Scientist: The target is a transposase from Alphaproteobacteria, possibly just one domain of it: MSTRAQIAIQLGPEEWAHVYVHFDGYPAHMLPALARWKPEDILSAREIRQVTPEALDCFSPPRDPRILSRPTREFAHLYMWIGCQWVHVVPQADAPGV

The starting antibody Fv, numbered sequentially along each chain, is: VH: QVQLVQSGAEVKKPGSSVKVSCKVSGGASIDGVMNWVRQAPGQGLEWMGRIIHLYGSTNYAQKFQGRVTITADESTSTAYMELSSLRSEDTAVYYCARRIKGSSGYIWGQGTMVTVSS VL: DIQMTQSPSSLSASVGDRVTITCQASQDISNNLNWYQHKPGKAPNLLISDASTLATGVPSRFSGSGSGTHFTFTISSLQPEDIATYYCQHGANVTHLTFGQGTKLEIK

Modelled complex:
């Protein structure tokens, strides 16, 4: 069972790009791997199979990311660029980035 | 190698508009984030706005909101910055800048001097 | 918004001196800070990216360090061609760029 996720990046007020990640979307993999990447790298990829420290393995052709008015968790995990760091966002209880 | 080549210097009257171009050459696409920055004489660098052409997204510094328009033309690989209602304090060198692949740093165009005088 | 404060605003030093410039961010920006050299009539020139990474072709006398909110840029042995204004810059967010106010470096 793949662990699917999205990476939400703010483009402007009420304008958030949600970039899909197909494999290994859980925090223990994603947070170390994302540390090598900046928001612009994720936006350029548009749709990702897997994030690794060495590469963004992208779909070809990629689908356009969903643009939503606020960061929204649509799959198992959501990551955001907050305070110049990648943060794992959990609904309800857990603190971001842990 | 990627280069940003800007249009030439301009002299403008107060109240008019200027449109500066920035052509991306050397094999890079216009799809990356393109920023516009200016420097007035004796002043620091001032961010004006940016476009993310791939996403149809623009963002402007509040100081310039309503006076600046940033666009891009994919067919010519060229970004544009238009500043309207020019004032003498808009006299500055205007730069385009984009992120270097594989780095968090930016490459810059050569600059376009815009002089606003009566 | 994140604000960048550079210190000092101007500096005079002799050829061969060690020069240090600092930059303070109003929030933790991790290592997301760049240093540029800017000479009159030229485009800004990237020296250091990601706090400490020397840009390609930049002489080894230039270095950077720091993370979080406090960053340092150093010229180990000042050369005549290093007369310029130096800027720290943060731009890891795709929304905008932020610059320090600059440090004007002159040779005595």
């Amino acid at each position: 069972m793949s662990t699917r996720a999205q990476i939400a990046i703010q483009l402007g007020p009420e304008e958030w790009a949600h970039v899909y990640v197909h494999f290994d979307g859980y925090p223990a993999h994603m947070l170390p791997a994302l540390a090598r990447w900046k928001p612009e790298d994720i936006l350029s990829a548009r749709e990702i199979r897997q994030v690794t420290p060495e590469a963004l393995d992208c779909f070809s052709p990629p689908r356009d990311p969903r643009i939503l008015s606020r960061p929204t968790r649509e799959f198992a995990h959501l990551y955001m660029w907050i305070g110049c760091q990648w943060v794992h966002v959990v609904p309800q209880a857990d603190a971001p980035g842990v | 190698q990627v280069q940003l080549v800007q249009s030439g210097a301009e002299v403008k009257k107060p109240g008019s508009s200027v449109k500066v171009s920035c052509k991306v050459s050397g094999g890079a696409s216009i799809d990356g984030v393109m920023n516009w920055v200016r420097q007035a004489p004796g002043q620091g660098l001032e961010w004006m706005g940016r476009i993310i052409h791939l996403y149809g997204s623009t963002n402007y510094a509040q100081k310039f909101q309503g006076r600046v328009t940033i666009t891009a033309d994919e067919s010519t690989s060229t970004a544009y910055m238009e500043l309207s209602s020019l004032r003498s304090e808009d006299t500055a060198v205007y730069y385009c800048a984009r992120r270097i692949k594989g780095s968090s740093g930016y490459i810059w165009g050569q600059g376009t001097m815009v002089t606003v005088s009566s | 918004d994140i604000q960048m404060t550079q210190s000092p605003s101007s500096l005079s030093a002799s050829v061969g001196d060690r020069v240090t410039i600092t930059c303070q961010a109003s929030q933790d920006i991790s290592n997301n800070l760049n240093w540029y050299q800017h000479k009159p009539g030229k485009a800004p020139n990237l020296l250091i990216s990601d706090a400490s990474t020397l840009a390609t072709g930049v002489p080894s006398r230039f270095s950077g360090s720091g993370s979080g909110t406090h960053f340092t840029f150093t010229i180990s042995s000042l050369q005549p061609e290093d007369i310029a204004t130096y800027y720290c810059q943060h731009g890891a967010n795709v929304t905008h760029l932020t610059f320090g106010q600059g440090t004007k470096l002159e040779i005595k």

Colleague: All structures and binding effects here are computed, not measured, and may be mistaken.

Scientist: What happens with heavy-chain G32D+Y55W+R99I?

Colleague: G32 grazes target E40. Y55, in CDR-H2, packs against target L11, L43, P65 and I67 and hydrogen-bonds to the L43 backbone. R99, in CDR-H3, lies against target K38 and E40 and forms a salt bridge with D41. Predicted affinity falls sharply, and no reliable pose emerges. Removing a positive charge and adding a negative one near target acids may contribute, as may tryptophan's bulk.

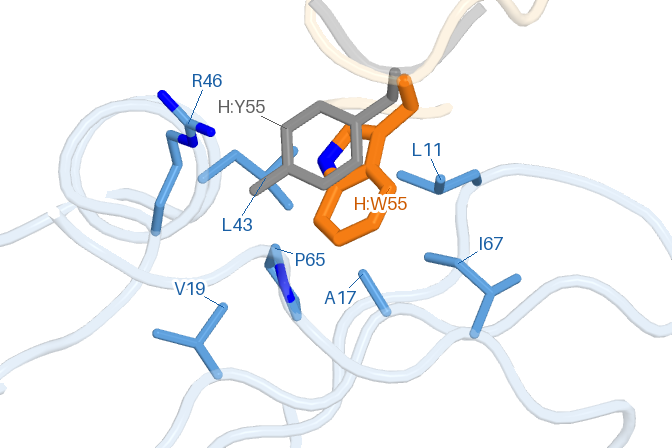
Heavy-chain Y55W overlaid near target L11, L43, P65 and I67, with the old side chain gray, the new one orange and target residues blue. Throughout, dashed lines are the polar contacts of just the one model drawn; the discussion ignores those that don't recur across predictions.

Scientist: And heavy-chain Y55G with light-chain S30D+A92S?

Colleague: Besides the tyrosine, this replaces S30, which brushes target C84 and Q85, and A92, which rests on target W81. The candidate is expected to be a much weaker binder, with no dependable pose. Glycine would leave the tyrosine's hydrophobic patch uncovered, though the other substitutions may matter too.

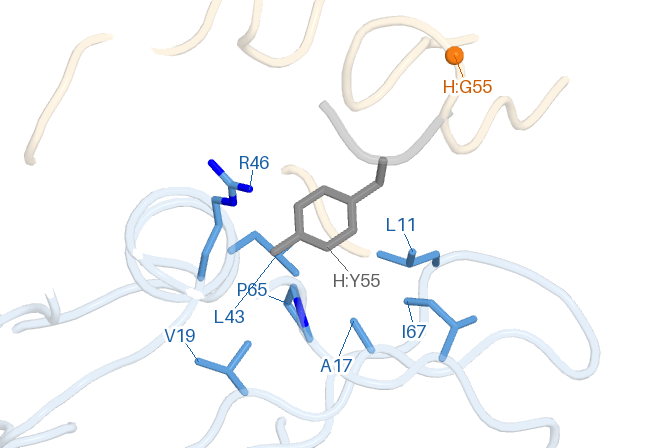
Heavy-chain Y55G overlaid near target L11, L43, P65 and I67.

Scientist: What about light-chain I29M+D50M?

Colleague: I29, in CDR-L1, packs on target C84, and D50, in CDR-L2, pairs with target K38. The change is predicted to be tolerated, without gain, so the template stays. Neither methionine holds a steady contact and the pose is different, so this says little about whether the original pose needs those residues.

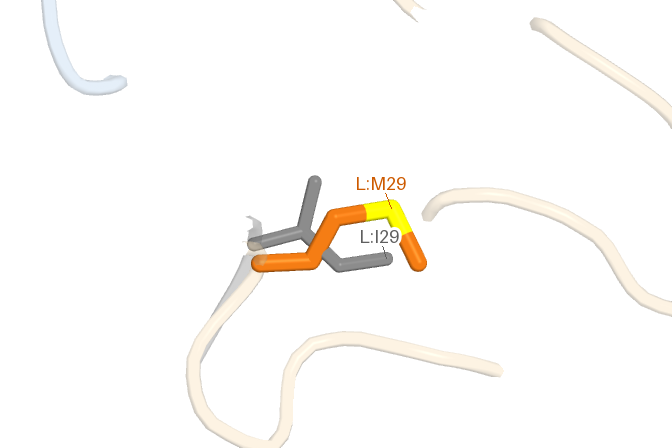
Light-chain I29M with the old binder overlaid, and no target residue near enough to draw.

Scientist: How does heavy-chain G32H+I52F+L54Q fare?

Colleague: G32 only skims target E40, I52 hardly reaches target L11 and L43, and L54 packs on target R46. Predicted affinity rises, and this becomes the template. H32 hydrogen-bonds to target S44, and F52 packs on target L11, E40 and L43. Q54 keeps the R46 contact and bonds to the target's L43 backbone, while heavy-chain N59 gains a bond to its L11 backbone. Filling space and adding polar partners probably helps, but no single substitution can take the credit.

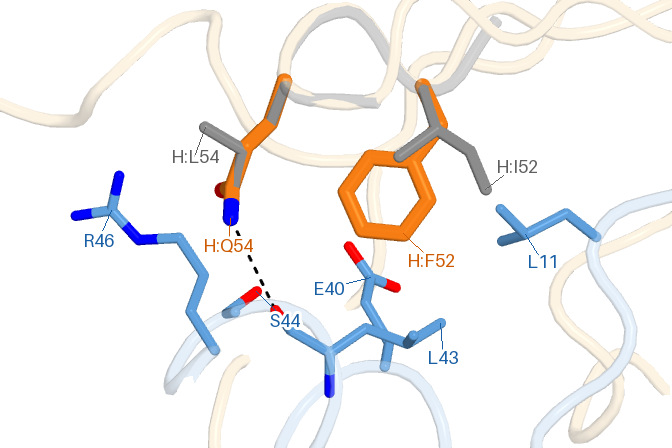
Heavy-chain I52F+L54Q with target L11, E40, L43, S44 and R46.

Scientist: What does heavy-chain R50Q+Y55R+R99F do?

Colleague: R50 hydrogen-bonds to the target's L11 backbone, Y55 covers the hydrophobic patch, and R99 now pairs with both target E40 and D41. This is predicted to be severely damaging, leaving no trustworthy pose. Phenylalanine cannot form those salt bridges and arginine brings charge to a greasy surface, so several causes are plausible.

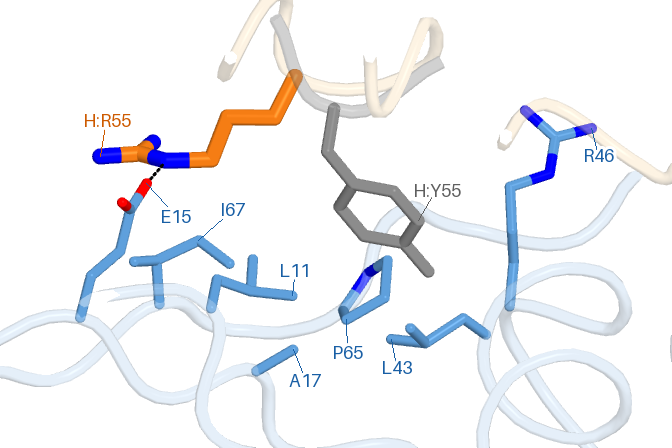
Heavy-chain Y55R with target L11, E15, L43 and I67.

Scientist: Suppose heavy-chain Y55R comes with light-chain H90R+N93D instead?

Colleague: In CDR-L3, H90 lightly touches target C84 and N93 hydrogen-bonds to target W81. Predicted affinity drops steeply. Heavy-chain R55 pairs with target E15 but keeps only I67 of the tyrosine's partners. Light-chain R90 bonds to the target's G83 backbone, D93 holds nothing steadily, and heavy-chain V33 loses target E40. The new polar contacts, including some elsewhere, apparently cannot offset these losses.

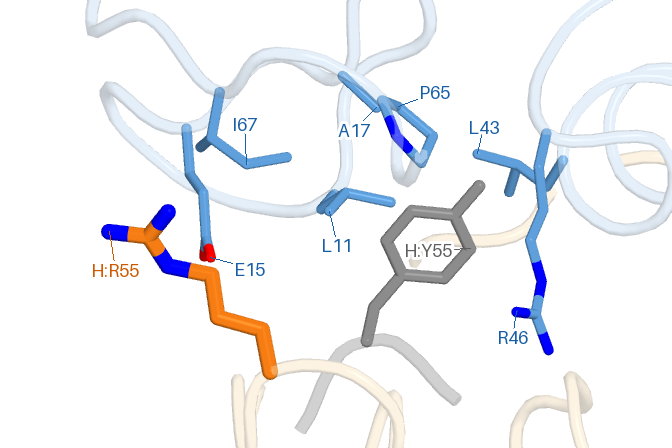
Heavy-chain Y55R with target E15, L43, P65 and I67.

Scientist: What of heavy-chain Q54E with light-chain N32Q+A92N?

Colleague: Q54 contacts target R46 and the L43 backbone, N32 hydrogen-bonds to target K38, and A92 sits at the edge of target P39 and W81. A far weaker binder is expected, and the pose is uncertain. Glutamate cannot donate a hydrogen bond as glutamine does, and the larger light-chain residues may crowd the interface.

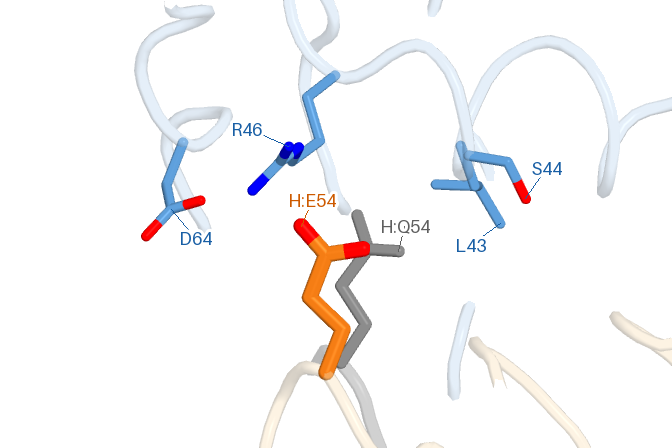
Heavy-chain Q54E overlaid near target L43, S44, R46 and D64.

Scientist: And heavy-chain G102R?

Colleague: This CDR-H3 glycine just brushes target D41. The substitution is predicted to be advantageous and joins the template. R102 hydrogen-bonds to the backbones of target R36, P53 and E54 and packs on W37, while its own backbone bonds to target D41. Arginine's reach and multiple donors seem to outweigh the like charge of nearby target R36.

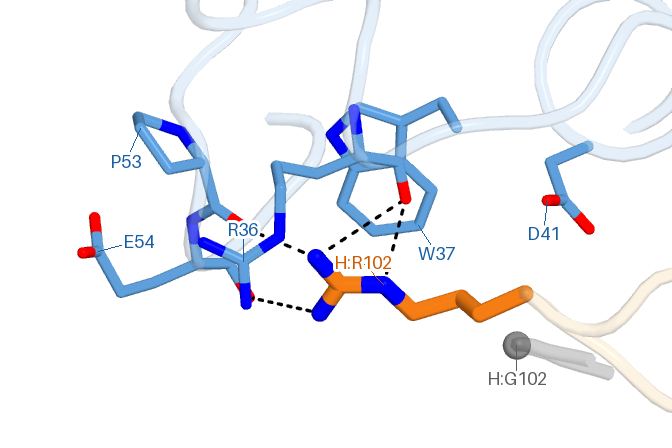
Heavy-chain G102R with target R36, W37, D41, P53 and E54.

Scientist: How about heavy-chain R99Y+S104T with light-chain A92E?

Colleague: R99 bridges target E40 and D41, S104 grazes target K38, and A92 lies near target P39 and W81. Predicted affinity plunges, with no credible pose. Losing the salt bridges is a likely factor, though a charge beside target W81 could also hurt.

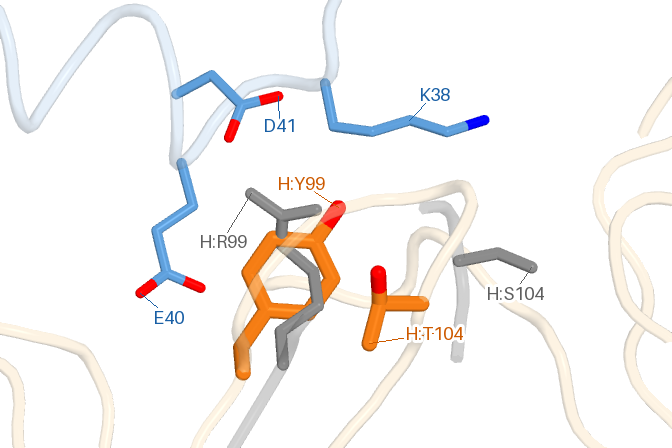
Heavy-chain R99Y+S104T overlaid near target K38, E40 and D41.

Scientist: What comes of heavy-chain V33I?

Colleague: V33, in CDR-H1, packs on target E40 and bonds to it through its own backbone. Predicted affinity is essentially unchanged, and the template keeps valine. Isoleucine preserves both interactions, so its extra carbon seems to fit without adding anything.

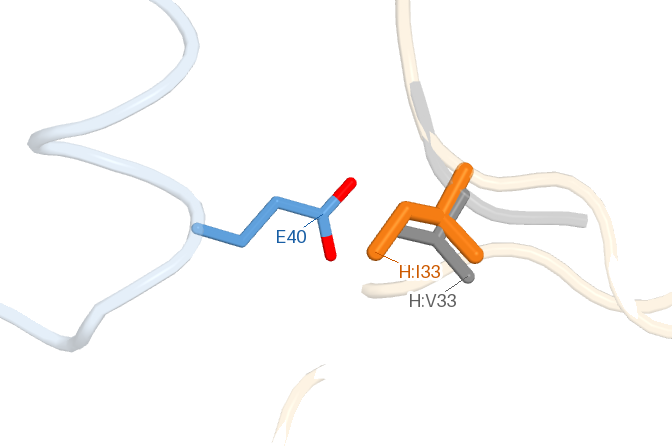
Heavy-chain V33I with target E40.

Scientist: And light-chain T95R?

Colleague: T95, in CDR-L3, packs on target L11. The substitution is predicted to be highly damaging, and no convincing pose remains. A long, charged side chain probably fits poorly against that leucine.

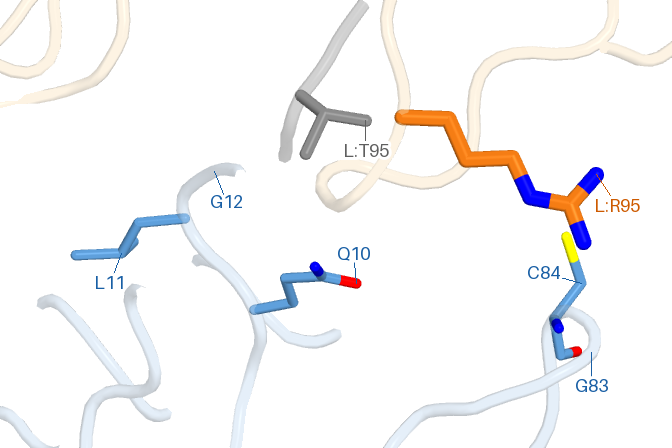
Light-chain T95R overlaid near target Q10, L11 and G12.

Scientist: What about light-chain T53I?

Colleague: This CDR-L2 threonine has no lasting contact with the target. Isoleucine is predicted to be tolerated, with no benefit, and is not kept. It makes no steady contact either, which presumably explains the indifference.

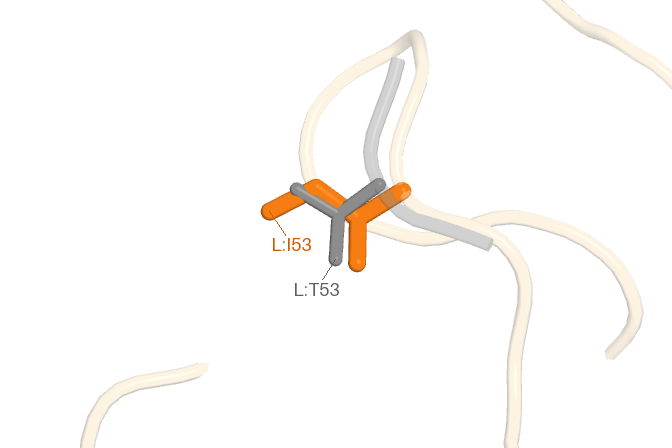
Light-chain T53I, with no target residue near enough to draw.

Scientist: How does heavy-chain K101R with light-chain D28V do?

Colleague: K101 skims target W37 and D41, and D28 skims target G83 and C84. This candidate is expected to be a stronger binder, and both substitutions carry forward. R101 packs on target W37, while V28 only brushes target G83. Arginine's flat guanidinium suits an aromatic ring, but removing the aspartate could also contribute.

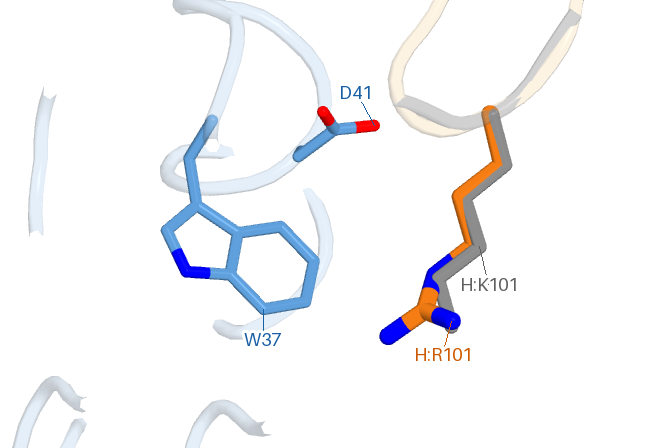
Heavy-chain K101R with target W37 and D41.

Scientist: And heavy-chain R101K with light-chain I29N+T95V?

Colleague: R101 rests on target W37, I29 on target C84 and T95 on target L11. Predicted affinity falls a long way, without a reliable pose. Lysine may give up the tryptophan packing and asparagine makes a hydrophobic contact polar, while valine's own effect cannot be separated out.

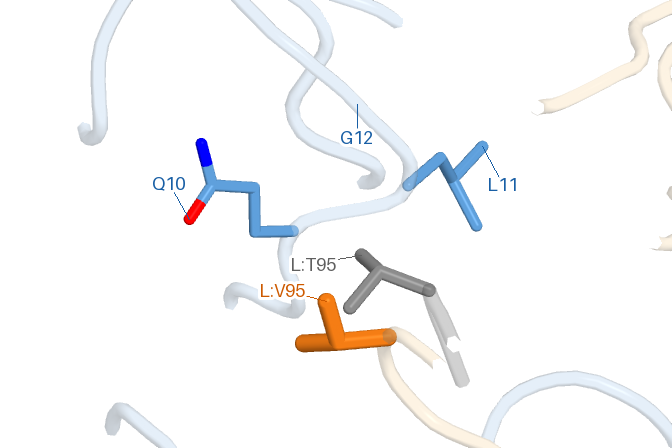
Light-chain T95V overlaid near target Q10, L11 and G12.

Scientist: What does light-chain I29M do alone?

Colleague: The isoleucine still packs on target C84. In this template, methionine is predicted to be very damaging. It keeps that contact, but light-chain N93 loses its bond to target W81, and light-chain V94 loses target L11 and E40. Isoleucine's branched shape may help position neighboring CDR-L3. The earlier tolerance came with D50M, another template and another pose.

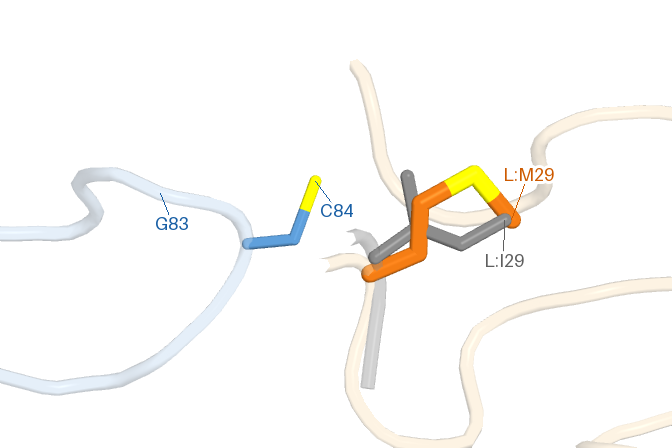
Light-chain I29M with target G83 and C84.

Scientist: And heavy-chain Y55W alone?

Colleague: The tyrosine still contacts target L11, L43, P65 and I67, with its bond to the L43 backbone. A much weaker binder is expected. The pose shifts, and W55 packs on target I9, P39 and L43. Heavy-chain V33, N59 and R99 lose their polar links to target E40, L11 and D41, respectively. The larger ring, lacking a hydroxyl, apparently cannot take tyrosine's place.

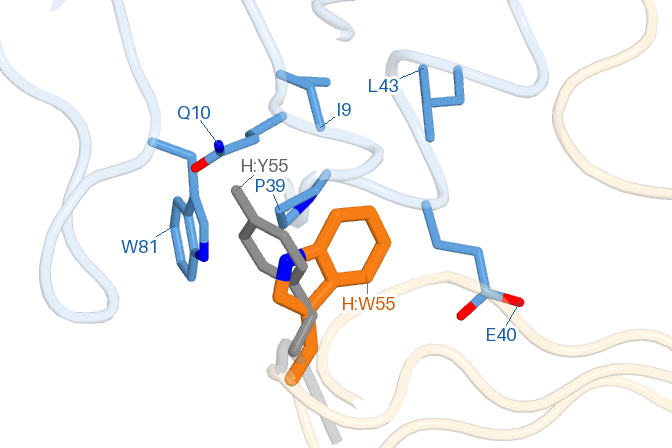
Heavy-chain Y55W with the old binder overlaid, near target I9, P39, L43 and W81.

Scientist: Which design comes out best?

Colleague: The one carrying heavy-chain G32H+I52F+L54Q+K101R+G102R and light-chain D28V. Its predicted affinity is far above the start's, and its modelled interface is confident.

Its sequence is: VH: QVQLVQSGAEVKKPGSSVKVSCKVSGGASIDHVMNWVRQAPGQGLEWMGRIFHQYGSTNYAQKFQGRVTITADESTSTAYMELSSLRSEDTAVYYCARRIRRSSGYIWGQGTMVTVSS VL: DIQMTQSPSSLSASVGDRVTITCQASQVISNNLNWYQHKPGKAPNLLISDASTLATGVPSRFSGSGSGTHFTFTISSLQPEDIATYYCQHGANVTHLTFGQGTKLEIK

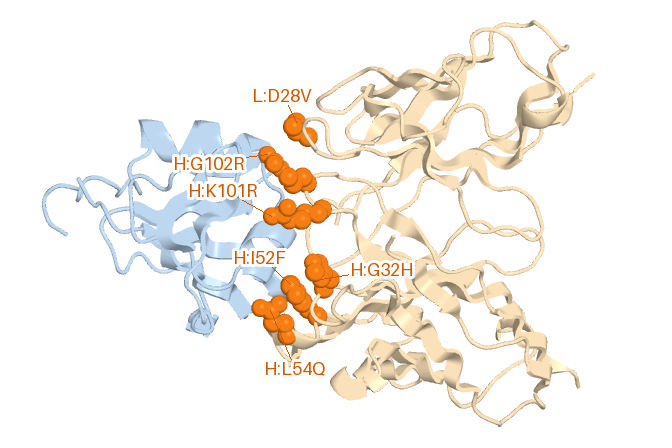
The final complex, with the target pale blue, the binder pale orange and side chains that differ from the start as orange spheres.

Scientist: So what does this target want from a binder?

Colleague: The predictions favor aromatic packing around target L11 and L43, from heavy-chain F52 and especially Y55, with heavy-chain R50 and N59 bonding to the target's L11 backbone. They favor heavy-chain arginines at 99, for target E40 and D41, and at 101 and 102, for target W37 and nearby backbone. Heavy-chain 33 accepts valine or isoleucine against target E40.

On the light chain, they favor keeping I29 against target C84, N32 and D50 at target K38, and compact A92, N93, V94 and T95 along target W81, P39 and L11.

They disfavor tryptophan at heavy-chain 55, arginine at light-chain 95 and, in this pose, methionine at light-chain 29. Replacing heavy-chain R99 or enlarging light-chain A92 also looks risky, though both appear only alongside other substitutions. The predicted gains come mainly from building out lightly engaged positions while keeping the established contacts.